Designing a nanobody against a dinitrogenase iron-molybdenum cofactor biosynthesis domain-containing protein

A surface that mixes hydrophobic side chains with amides and charges poses a double problem: a binder must cover the greasy parts while giving the polar groups partners to replace the water they lose. Our target, a dinitrogenase iron-molybdenum cofactor biosynthesis domain-containing protein, presents such a surface across a strand, a nearby loop and part of a helix. All structures and binding effects described here come from computation, not from experiment.

Target sequence: MKIAVTAAGNDLDSQVDPRFGRCQQFIIIDSETNDIQVLKNPNAGLSGGAGVQTAQLLADKKIDVVLTGNVGPNAIRTLNAAGIKVYTGIQGTVGDSVNMFKEGKLTEASQPTVDSHFGMGRGGRGRNNKF

Starting nanobody: QVQLQESGGGLVQAGGSLRLSCAVSGSFSSIDTMDWYRQAPGKQRELVASLTSEGITNYADSVKGRFTITRDNAKNTVYLQMNSLKPEDTAVYYCHALIKLDPDSDLLNQYWGQGTQVTVSS

Here is the predicted structure of the unmutated complex.
Amino acid sequence: MKIAVTAAGNDLDSQVDPRFGRCQQFIIIDSETNDIQVLKNPNAGLSGGAGVQTAQLLADKKIDVVLTGNVGPNAIRTLNAAGIKVYTGIQGTVGDSVNMFKEGKLTEASQPTVDSHFGMGRGGRGRNNKF
Amino acid sequence: QVQLQESGGGLVQAGGSLRLSCAVSGSFSSIDTMDWYRQAPGKQRELVASLTSEGITNYADSVKGRFTITRDNAKNTVYLQMNSLKPEDTAVYYCHALIKLDPDSDLLNQYWGQGTQVTVSS
């Protein structure tokens, strides 16, 4: 599978960039081969829509998983519609985040609720402390 | 295969100057970015200077005004001119490049040189 991590630098020792739509770049790891590539983010300077455009970019690169700090609801919706799993609140190094993901120590981000039941909790989200 | 070869390191007195070179060889479509990193003993590797194919430069605060990165695209070579050297600049300097192998892809592969020692004596 292909794992994309928002990154402040070019290698596994780089810090995770907390921004999704406006991060400078992604480090893309192939979990089967351990090959590492860099994808510069052309959307980092957009005045608006950076999250959705960045989500579409990752869909076009056939990314399976995103590890990042923060992501807006429209971007999460776009990522989920493309079949991309999103993990948020990630801190530390790119390498550590990938290891935590492979060990099942990360919890997938909730999908934004778009139904008319404001405040009713989230349809696809469980109340587990792990995953 | 792509290879990066550094040269120009050595021993110099404080206040002196050195020029590092890094040549890229092998089979590739284009070079997106060429950089210099350094790692002092017991410290994390840090970015020193960066130069994109569009000519955009970035420098670590500790070297601004003293170091200059340039590239010769015809030779696929990047240079780091290091002036007013200080003992704190003592490190192994690594050349790094982001390289596009496939002209039809915007994915970049990264390559590192083996490093060259720079030692600045008091």
């Amino acid at each position: 599978m292909k794992i994309a991590v928002t990154a402040a630098g070019n290698d596994l020792d780089s810090q995770v960039d907390p921004r999704f739509g406006r991060c400078q770049q992604f480090i893309i790891i192939d979990s089967e081969t351990n090959d590492i590539q860099v994808l510069k983010n052309p959307n980092a300077g957009l005045s608006g829509g950076a999250g959705v455009q960045t989500a579409q970019l990752l869909a076009d690169k056939k990314i399976d998983v995103v590890l990042t700090g923060n992501v807006g609801p429209n971007a999460i919706r776009t990522l989920n519609a493309a079949g991309i799993k999103v993990y948020t609140g990630i801190q530390g190094t790119v390498g550590d985040s990938v290891n935590m993901f492979k060990e099942g120590k990360l919890t997938e981000a909730s999908q934004p609720t778009v139904d008319s039941h404001f405040g009713m909790g989230r349809g696809g989200r469980g109340r587990n402390n792990k995953f | 295969q792509v290879q990066l070869q550094e040269s120009g390191g050595g021993l110099v007195q404080a206040g002196g100057s050195l020029r590092l070179s890094c040549a890229v060889s092998g089979s590739f479509s284009s070079i997106d970015t060429m950089d210099w990193y350094r790692q002092a003993p017991g410290k994390q590797r840090e970015l020193v200077a960066s130069l994109t194919s569009e000519g955009i430069t970035n420098y670590a605060d500790s070297v601004k005004g003293r170091f200059t990165i340039t590239r010769d695209n015809a030779k696929n070579t990047v240079y780091l001119q290091m002036n007013s050297l200080k003992p704190e600049d003592t490190a192994v300097y690594y050349c790094h490049a982001l390289i596009k192998l496939d002209p039809d892809s915007d994915l970049l592969n990264q390559y590192w040189g083996q490093g060259t020692q720079v030692t600045v004596s008091s």

Residues are numbered sequentially along each chain, without an antibody numbering scheme. In the starting model, the binder's CDR3 loop lies against the target strand. Binder L108 forms a backbone-to-backbone hydrogen bond with target V38 and rests against target V38 and K40, while binder L107 contacts target Q37 and L39. Binder L98 spans target N10 and V38. Binder H96 and Q110 also touch target N10, with the glutamine hydrogen bonding to its backbone.

Polar contacts complete the interface. Binder D32, R45 and D106 form salt bridges with target K40, D11 and K61, respectively, and binder T33 and Y37 hydrogen bond to target K40 and N10, respectively. Each candidate below carries a binder mutation made on the running best, which at first is the starting design.

1. L107->M is predicted to be tolerated, with no clear gain or loss. Methionine keeps this CDR3 position's contacts with target Q37 and L39, and its longer chain also reaches target I28. Elsewhere, binder H96 loses its packing against target N10. Touching a new residue does not by itself improve a design, and the running best keeps its leucine.

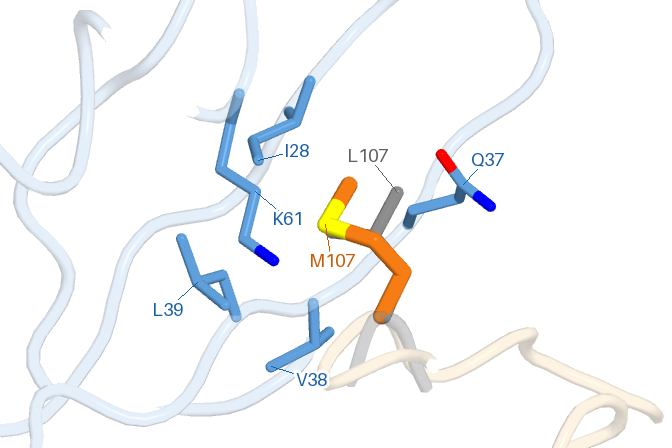
L107->M near target I28, Q37, V38, L39 and K61, with the old side chain gray, the new one orange and the target's residues blue. Throughout, dashed lines are the polar contacts of just the one model drawn; the text follows the consensus of the predictions, so the two can differ.

2. L98->E is predicted to be strongly damaging. The CDR3 leucine sits against target N10 and V38, whereas the glutamate variant cannot be placed reliably on the target. A plausible cause is the cost of stripping water from a carboxylate beside a valine, which offers the charge nothing in return. The mutation is dropped.

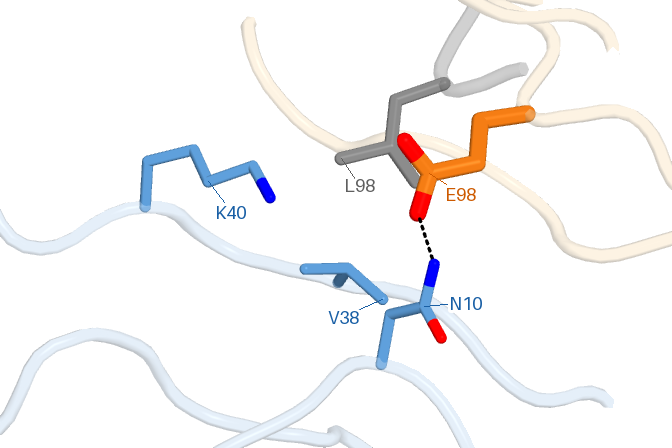
L98->E with target N10, V38 and K40.

3. For L108->D, the prediction is a severely damaging effect. This CDR3 leucine pairs its backbone with target V38 and lays its side chain against target V38 and K40. With aspartate, no trustworthy arrangement of the complex emerges. Aspartate has the same backbone groups, so we infer that the pairing needs support from a well-fitting side chain. Leucine stays.

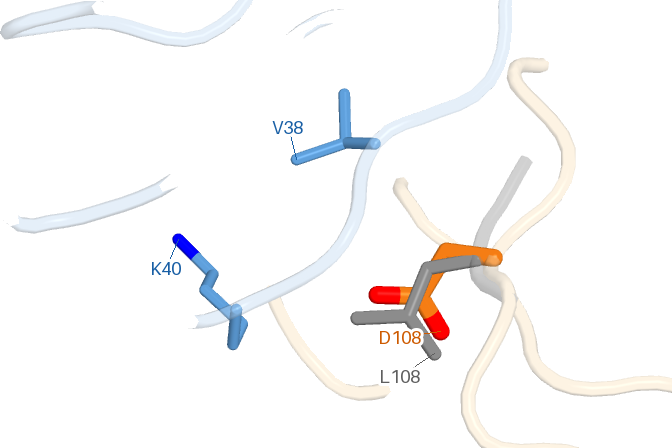
L108->D beside target V38 and K40.

4. L98->A is also predicted to be strongly damaging. Alanine removes most of the hydrocarbon that meets target N10 and V38, and the binding geometry becomes uncertain. Since no charge is introduced, the result suggests that being nonpolar is not enough here and that the side chain must also fill the space. The running best is unchanged.

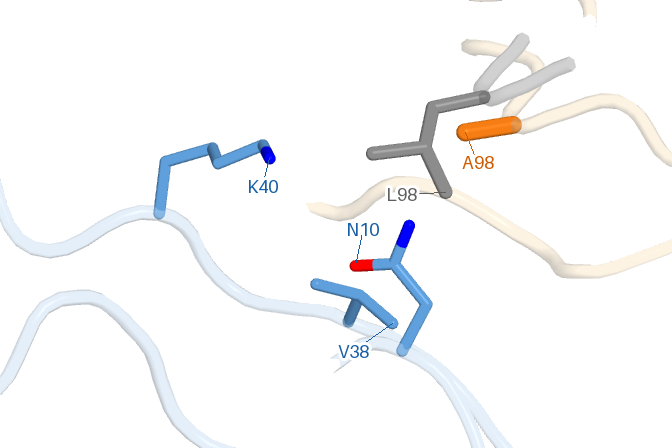
L98->A alongside target N10, V38 and K40.

5. S105->T is predicted to be tolerated, leaving the design about level. Although this position lies in CDR3, neither serine nor threonine makes a lasting contact with the target. The added methyl group appears to have little to act on, and it is not carried forward.

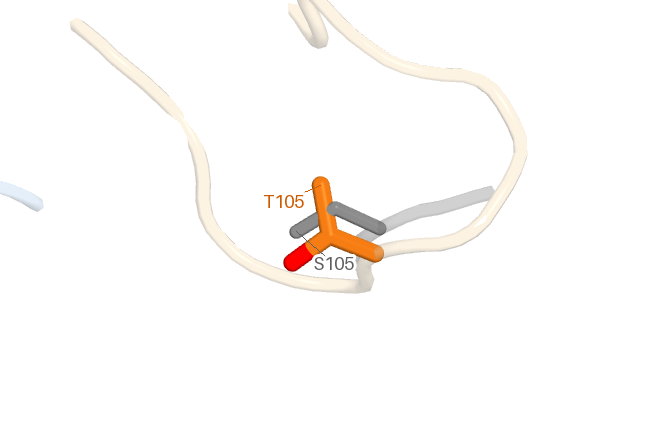
S105->T, with no target residue near enough to be drawn.

6. D32->Y, in CDR1, is predicted to be damaging. Aspartate lies against target K40 and forms a salt bridge with it, while the tyrosine variant has no dependable placement. Tyrosine can hydrogen bond, but it is bulky and neutral, so it is probably a poor substitute for a carboxylate facing a lysine. Aspartate is retained.

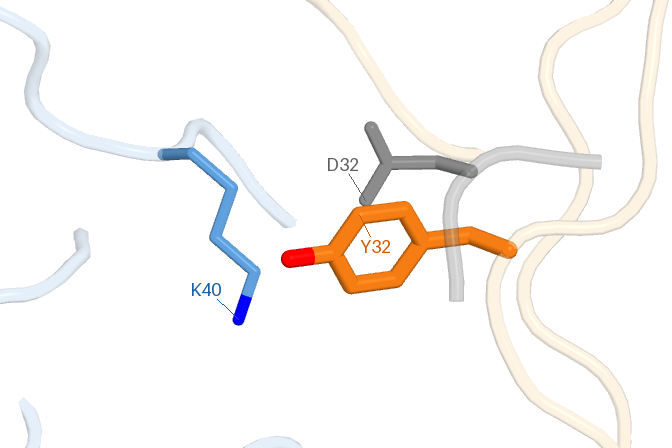
D32->Y next to target K40.

7. The prediction for L107->I is that it is damaging. Leucine contacts target Q37 and L39, but with its isomer the model cannot settle on a bound position. Isoleucine branches right beside the backbone, unlike leucine and the tolerated methionine, and that early branch may hinder packing or alter the loop's shape. The running best stands.

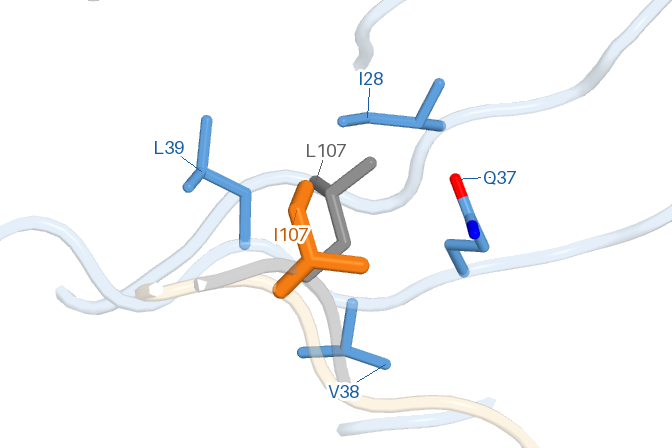
L107->I among target I28, Q37, V38 and L39.

8. L98->K is predicted to be damaging, though less so than glutamate or alanine at this position. Leucine's packing against target N10 and V38 gives way to a poorly defined complex. Lysine's methylene groups might partly imitate leucine, but its length and charged tip seem ill suited to the space. It is not kept.

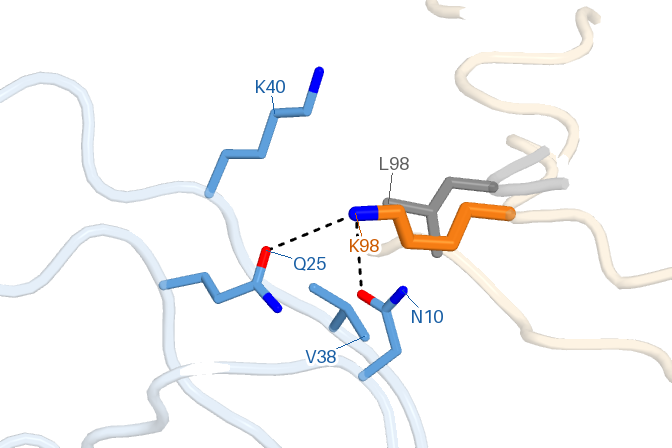
L98->K with target N10, Q25, V38 and K40.

9. With D32->H, the predicted effect is damaging. The aspartate that pairs with target K40 is gone, and the resulting model is too uncertain for new contacts to be read. Histidine is mostly uncharged near neutral pH. Together with the tyrosine result, this suggests that the position favors a small, negative side chain, and the running best keeps one.

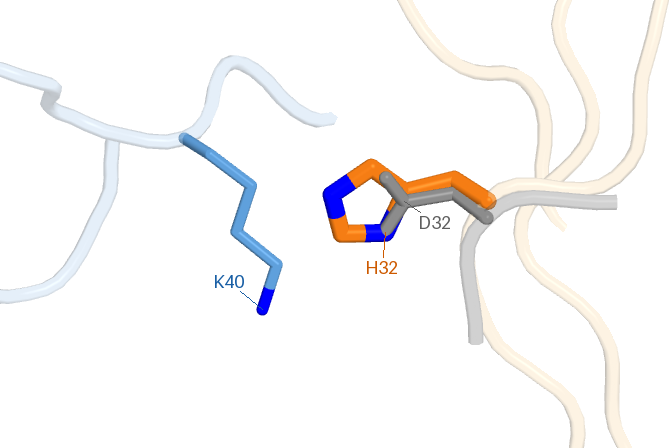
D32->H beside target K40.

10. L108->M is predicted to be damaging. Leucine provides backbone pairing with target V38 and packing against target V38 and K40, none of which can be assigned reliably for methionine. Both residues are hydrophobic, so leucine's compact, branched shape probably matters. Notice that the same exchange is tolerated next door, at binder position 107: what counts as conservative depends on the site. Leucine remains.

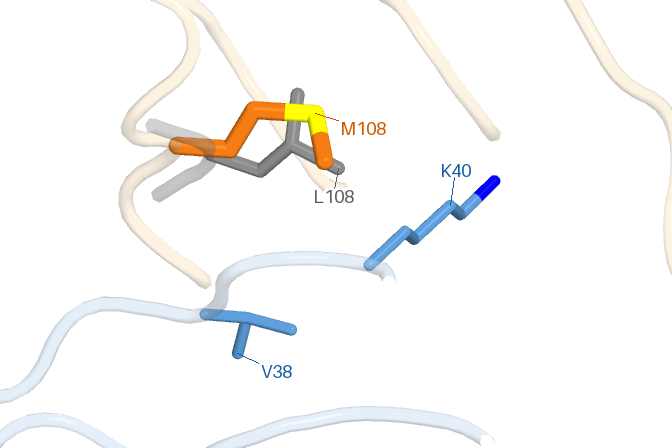
L108->M near target V38 and K40.

11. Q110->M is predicted to be strongly advantageous. The CDR3 glutamine touches target N10 and hydrogen bonds to its backbone. Methionine instead lies against target I36 and forms a backbone-to-backbone hydrogen bond with it, extending the pairing along the target strand. Elsewhere, binder Y37 gains a hydrogen bond and packing with target D11, and binder D106 comes to rest against target L39. Binder T33 loses its hydrogen bond to target K40, and binder H96 its packing against target N10. The likely benefit is a longer stretch of paired backbone supported by hydrophobic contact, although the other shifts may contribute. This candidate becomes the running best.

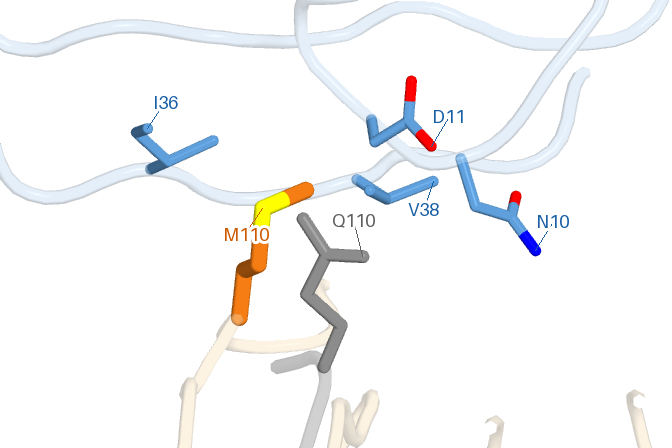
Q110->M with target N10, D11, I36 and V38.

12. L108->F, made on this new running best, is predicted to be severely damaging. The backbone hydrogen bond with target V38 survives, but the packing that leucine makes against that valine disappears. The rigid ring apparently cannot sit where leucine does. As with aspartate and methionine, the result points to side-chain fit, and the mutation is discarded.

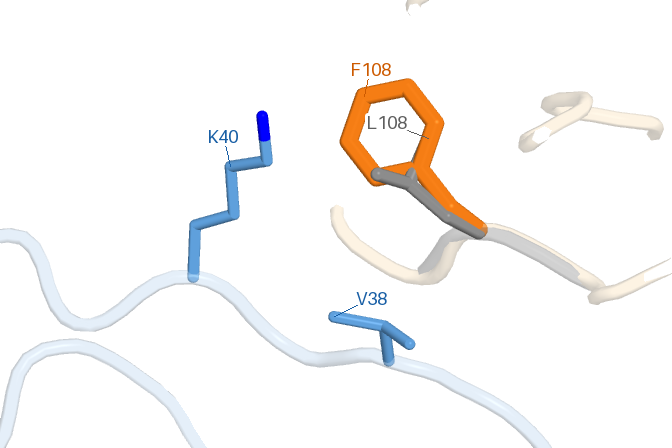
L108->F alongside target V38 and K40.

13. D102->G, in CDR3, is predicted to be damaging. Neither residue holds a persistent contact with the target. Elsewhere, binder M110 gains contact with target D11, and binder D106 loses contact with target L39. These changes do not clearly explain the result. Glycine may loosen the loop, but that is conjecture. Aspartate stays.

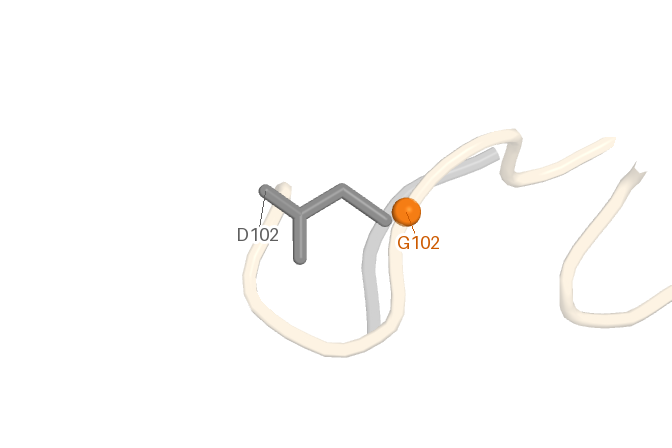
D102->G, with no target residue close enough to appear.

14. For D106->Y, the predicted effect is strongly damaging. Aspartate touches target L39 and forms a salt bridge with K61 on the target helix. Tyrosine instead lies against target K40 and P42 and pairs its backbone with that of K40. Meanwhile, binder D32 loses its salt bridge to target K40, and binder Y37 its packing against target D11. The new contacts seem unable to repay the lost charge pairing, so the running best is unchanged.

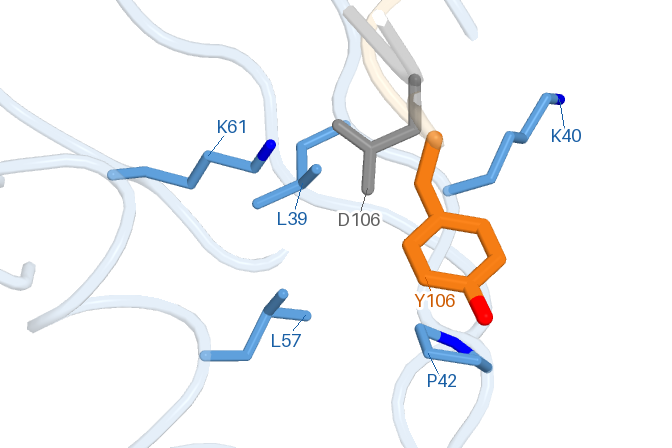
D106->Y among target L39, K40, P42, L57 and K61.

15. N58->K is predicted to be tolerated and essentially neutral. This CDR2 position makes no consistent contact with the target as either asparagine or lysine. The new charge presumably stays in water, where it costs and contributes little. The running best keeps asparagine.

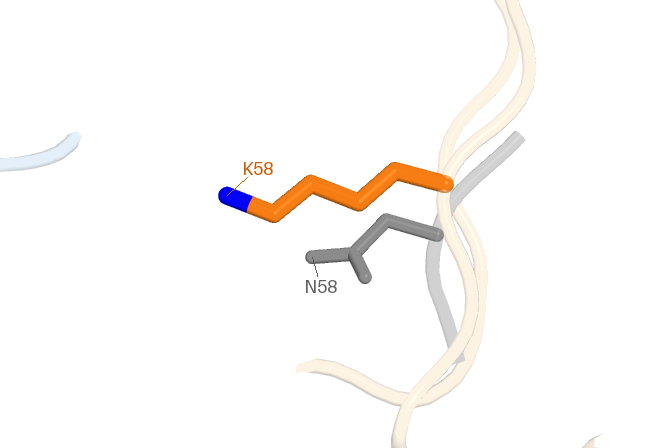
N58->K, with no target residue within drawing range.

16. L98->F is predicted to be strongly damaging. Leucine fits against target N10 and V38, whereas phenylalanine leaves the nanobody without a well-defined position on the target. Smaller, larger and charged replacements have now all fared worse, which suggests a space suited to a medium-sized aliphatic side chain. Leucine is retained.

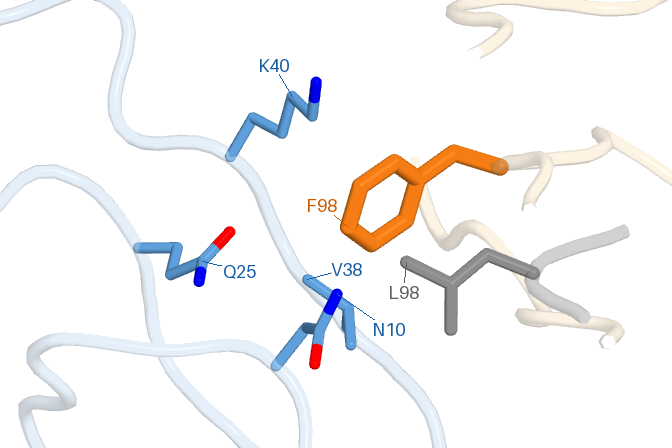
L98->F near target N10, Q25, V38 and K40.

17. H96->R, at the base of CDR3, is predicted to be strongly advantageous. In the running best, histidine only grazes target N10 and D11. Arginine hydrogen bonds to both the backbone and the side chain of target N10. Its greater reach and donor-rich guanidinium group probably let it engage a loop that histidine scarcely meets. Although target D11 is nearby, the model shows no salt bridge from the arginine to it. This candidate becomes the running best.

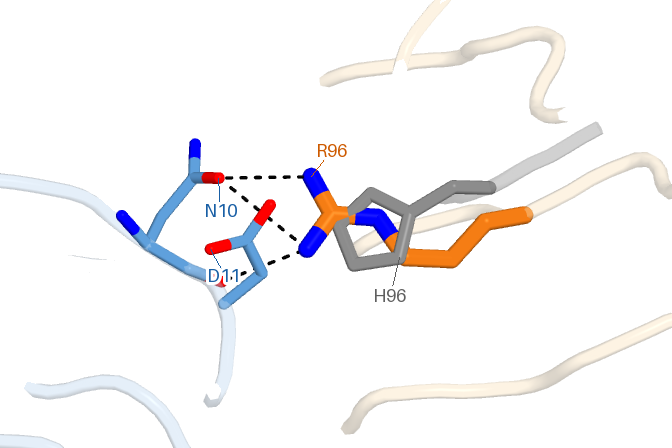
H96->R beside target N10 and D11.

The best design overall carries Q110->M + H96->R. It is predicted to be a large improvement on the starting nanobody, and its interface is modelled with confidence.

Final nanobody: QVQLQESGGGLVQAGGSLRLSCAVSGSFSSIDTMDWYRQAPGKQRELVASLTSEGITNYADSVKGRFTITRDNAKNTVYLQMNSLKPEDTAVYYCRALIKLDPDSDLLNMYWGQGTQVTVSS

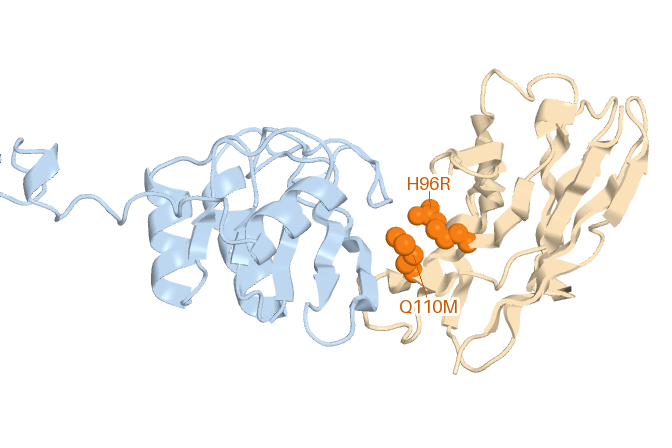
The whole final complex, with the target pale blue, the binder pale orange and the side chains that differ from the start as orange spheres.

What, then, does this target want from a binder? The predictions favor a CDR3 that runs along the target strand, with binder L108 and M110 pairing their backbones with target V38 and I36 and packing against those same residues. Methionine is much preferred to glutamine at binder position 110. Leucine outperforms every replacement tried at binder positions 98 and 108, while binder position 107 accepts leucine or methionine against target Q37 and L39.

Around this hydrophobic center, the predictions favor matched polar partners. Aspartates at binder positions 32 and 106 pair with target K40 and K61, and a long hydrogen-bond donor, arginine, at binder position 96 reaches target N10. In the final model, binder Y37 and N109 also hydrogen bond to target D11 and Q37, respectively, though no mutation tests their importance.

The changes to avoid, according to the predictions, are charge or altered size and shape at binder positions 98 and 108, branching beside the backbone at 107, aromatic rings in place of the lysine-facing aspartates, and glycine at 102. The mutations tried at binder positions 58 and 105, which lack stable target contacts, make little difference. Above all, the modelled site rewards paired backbone, closely fitted aliphatic side chains and complementary polar groups at the edges.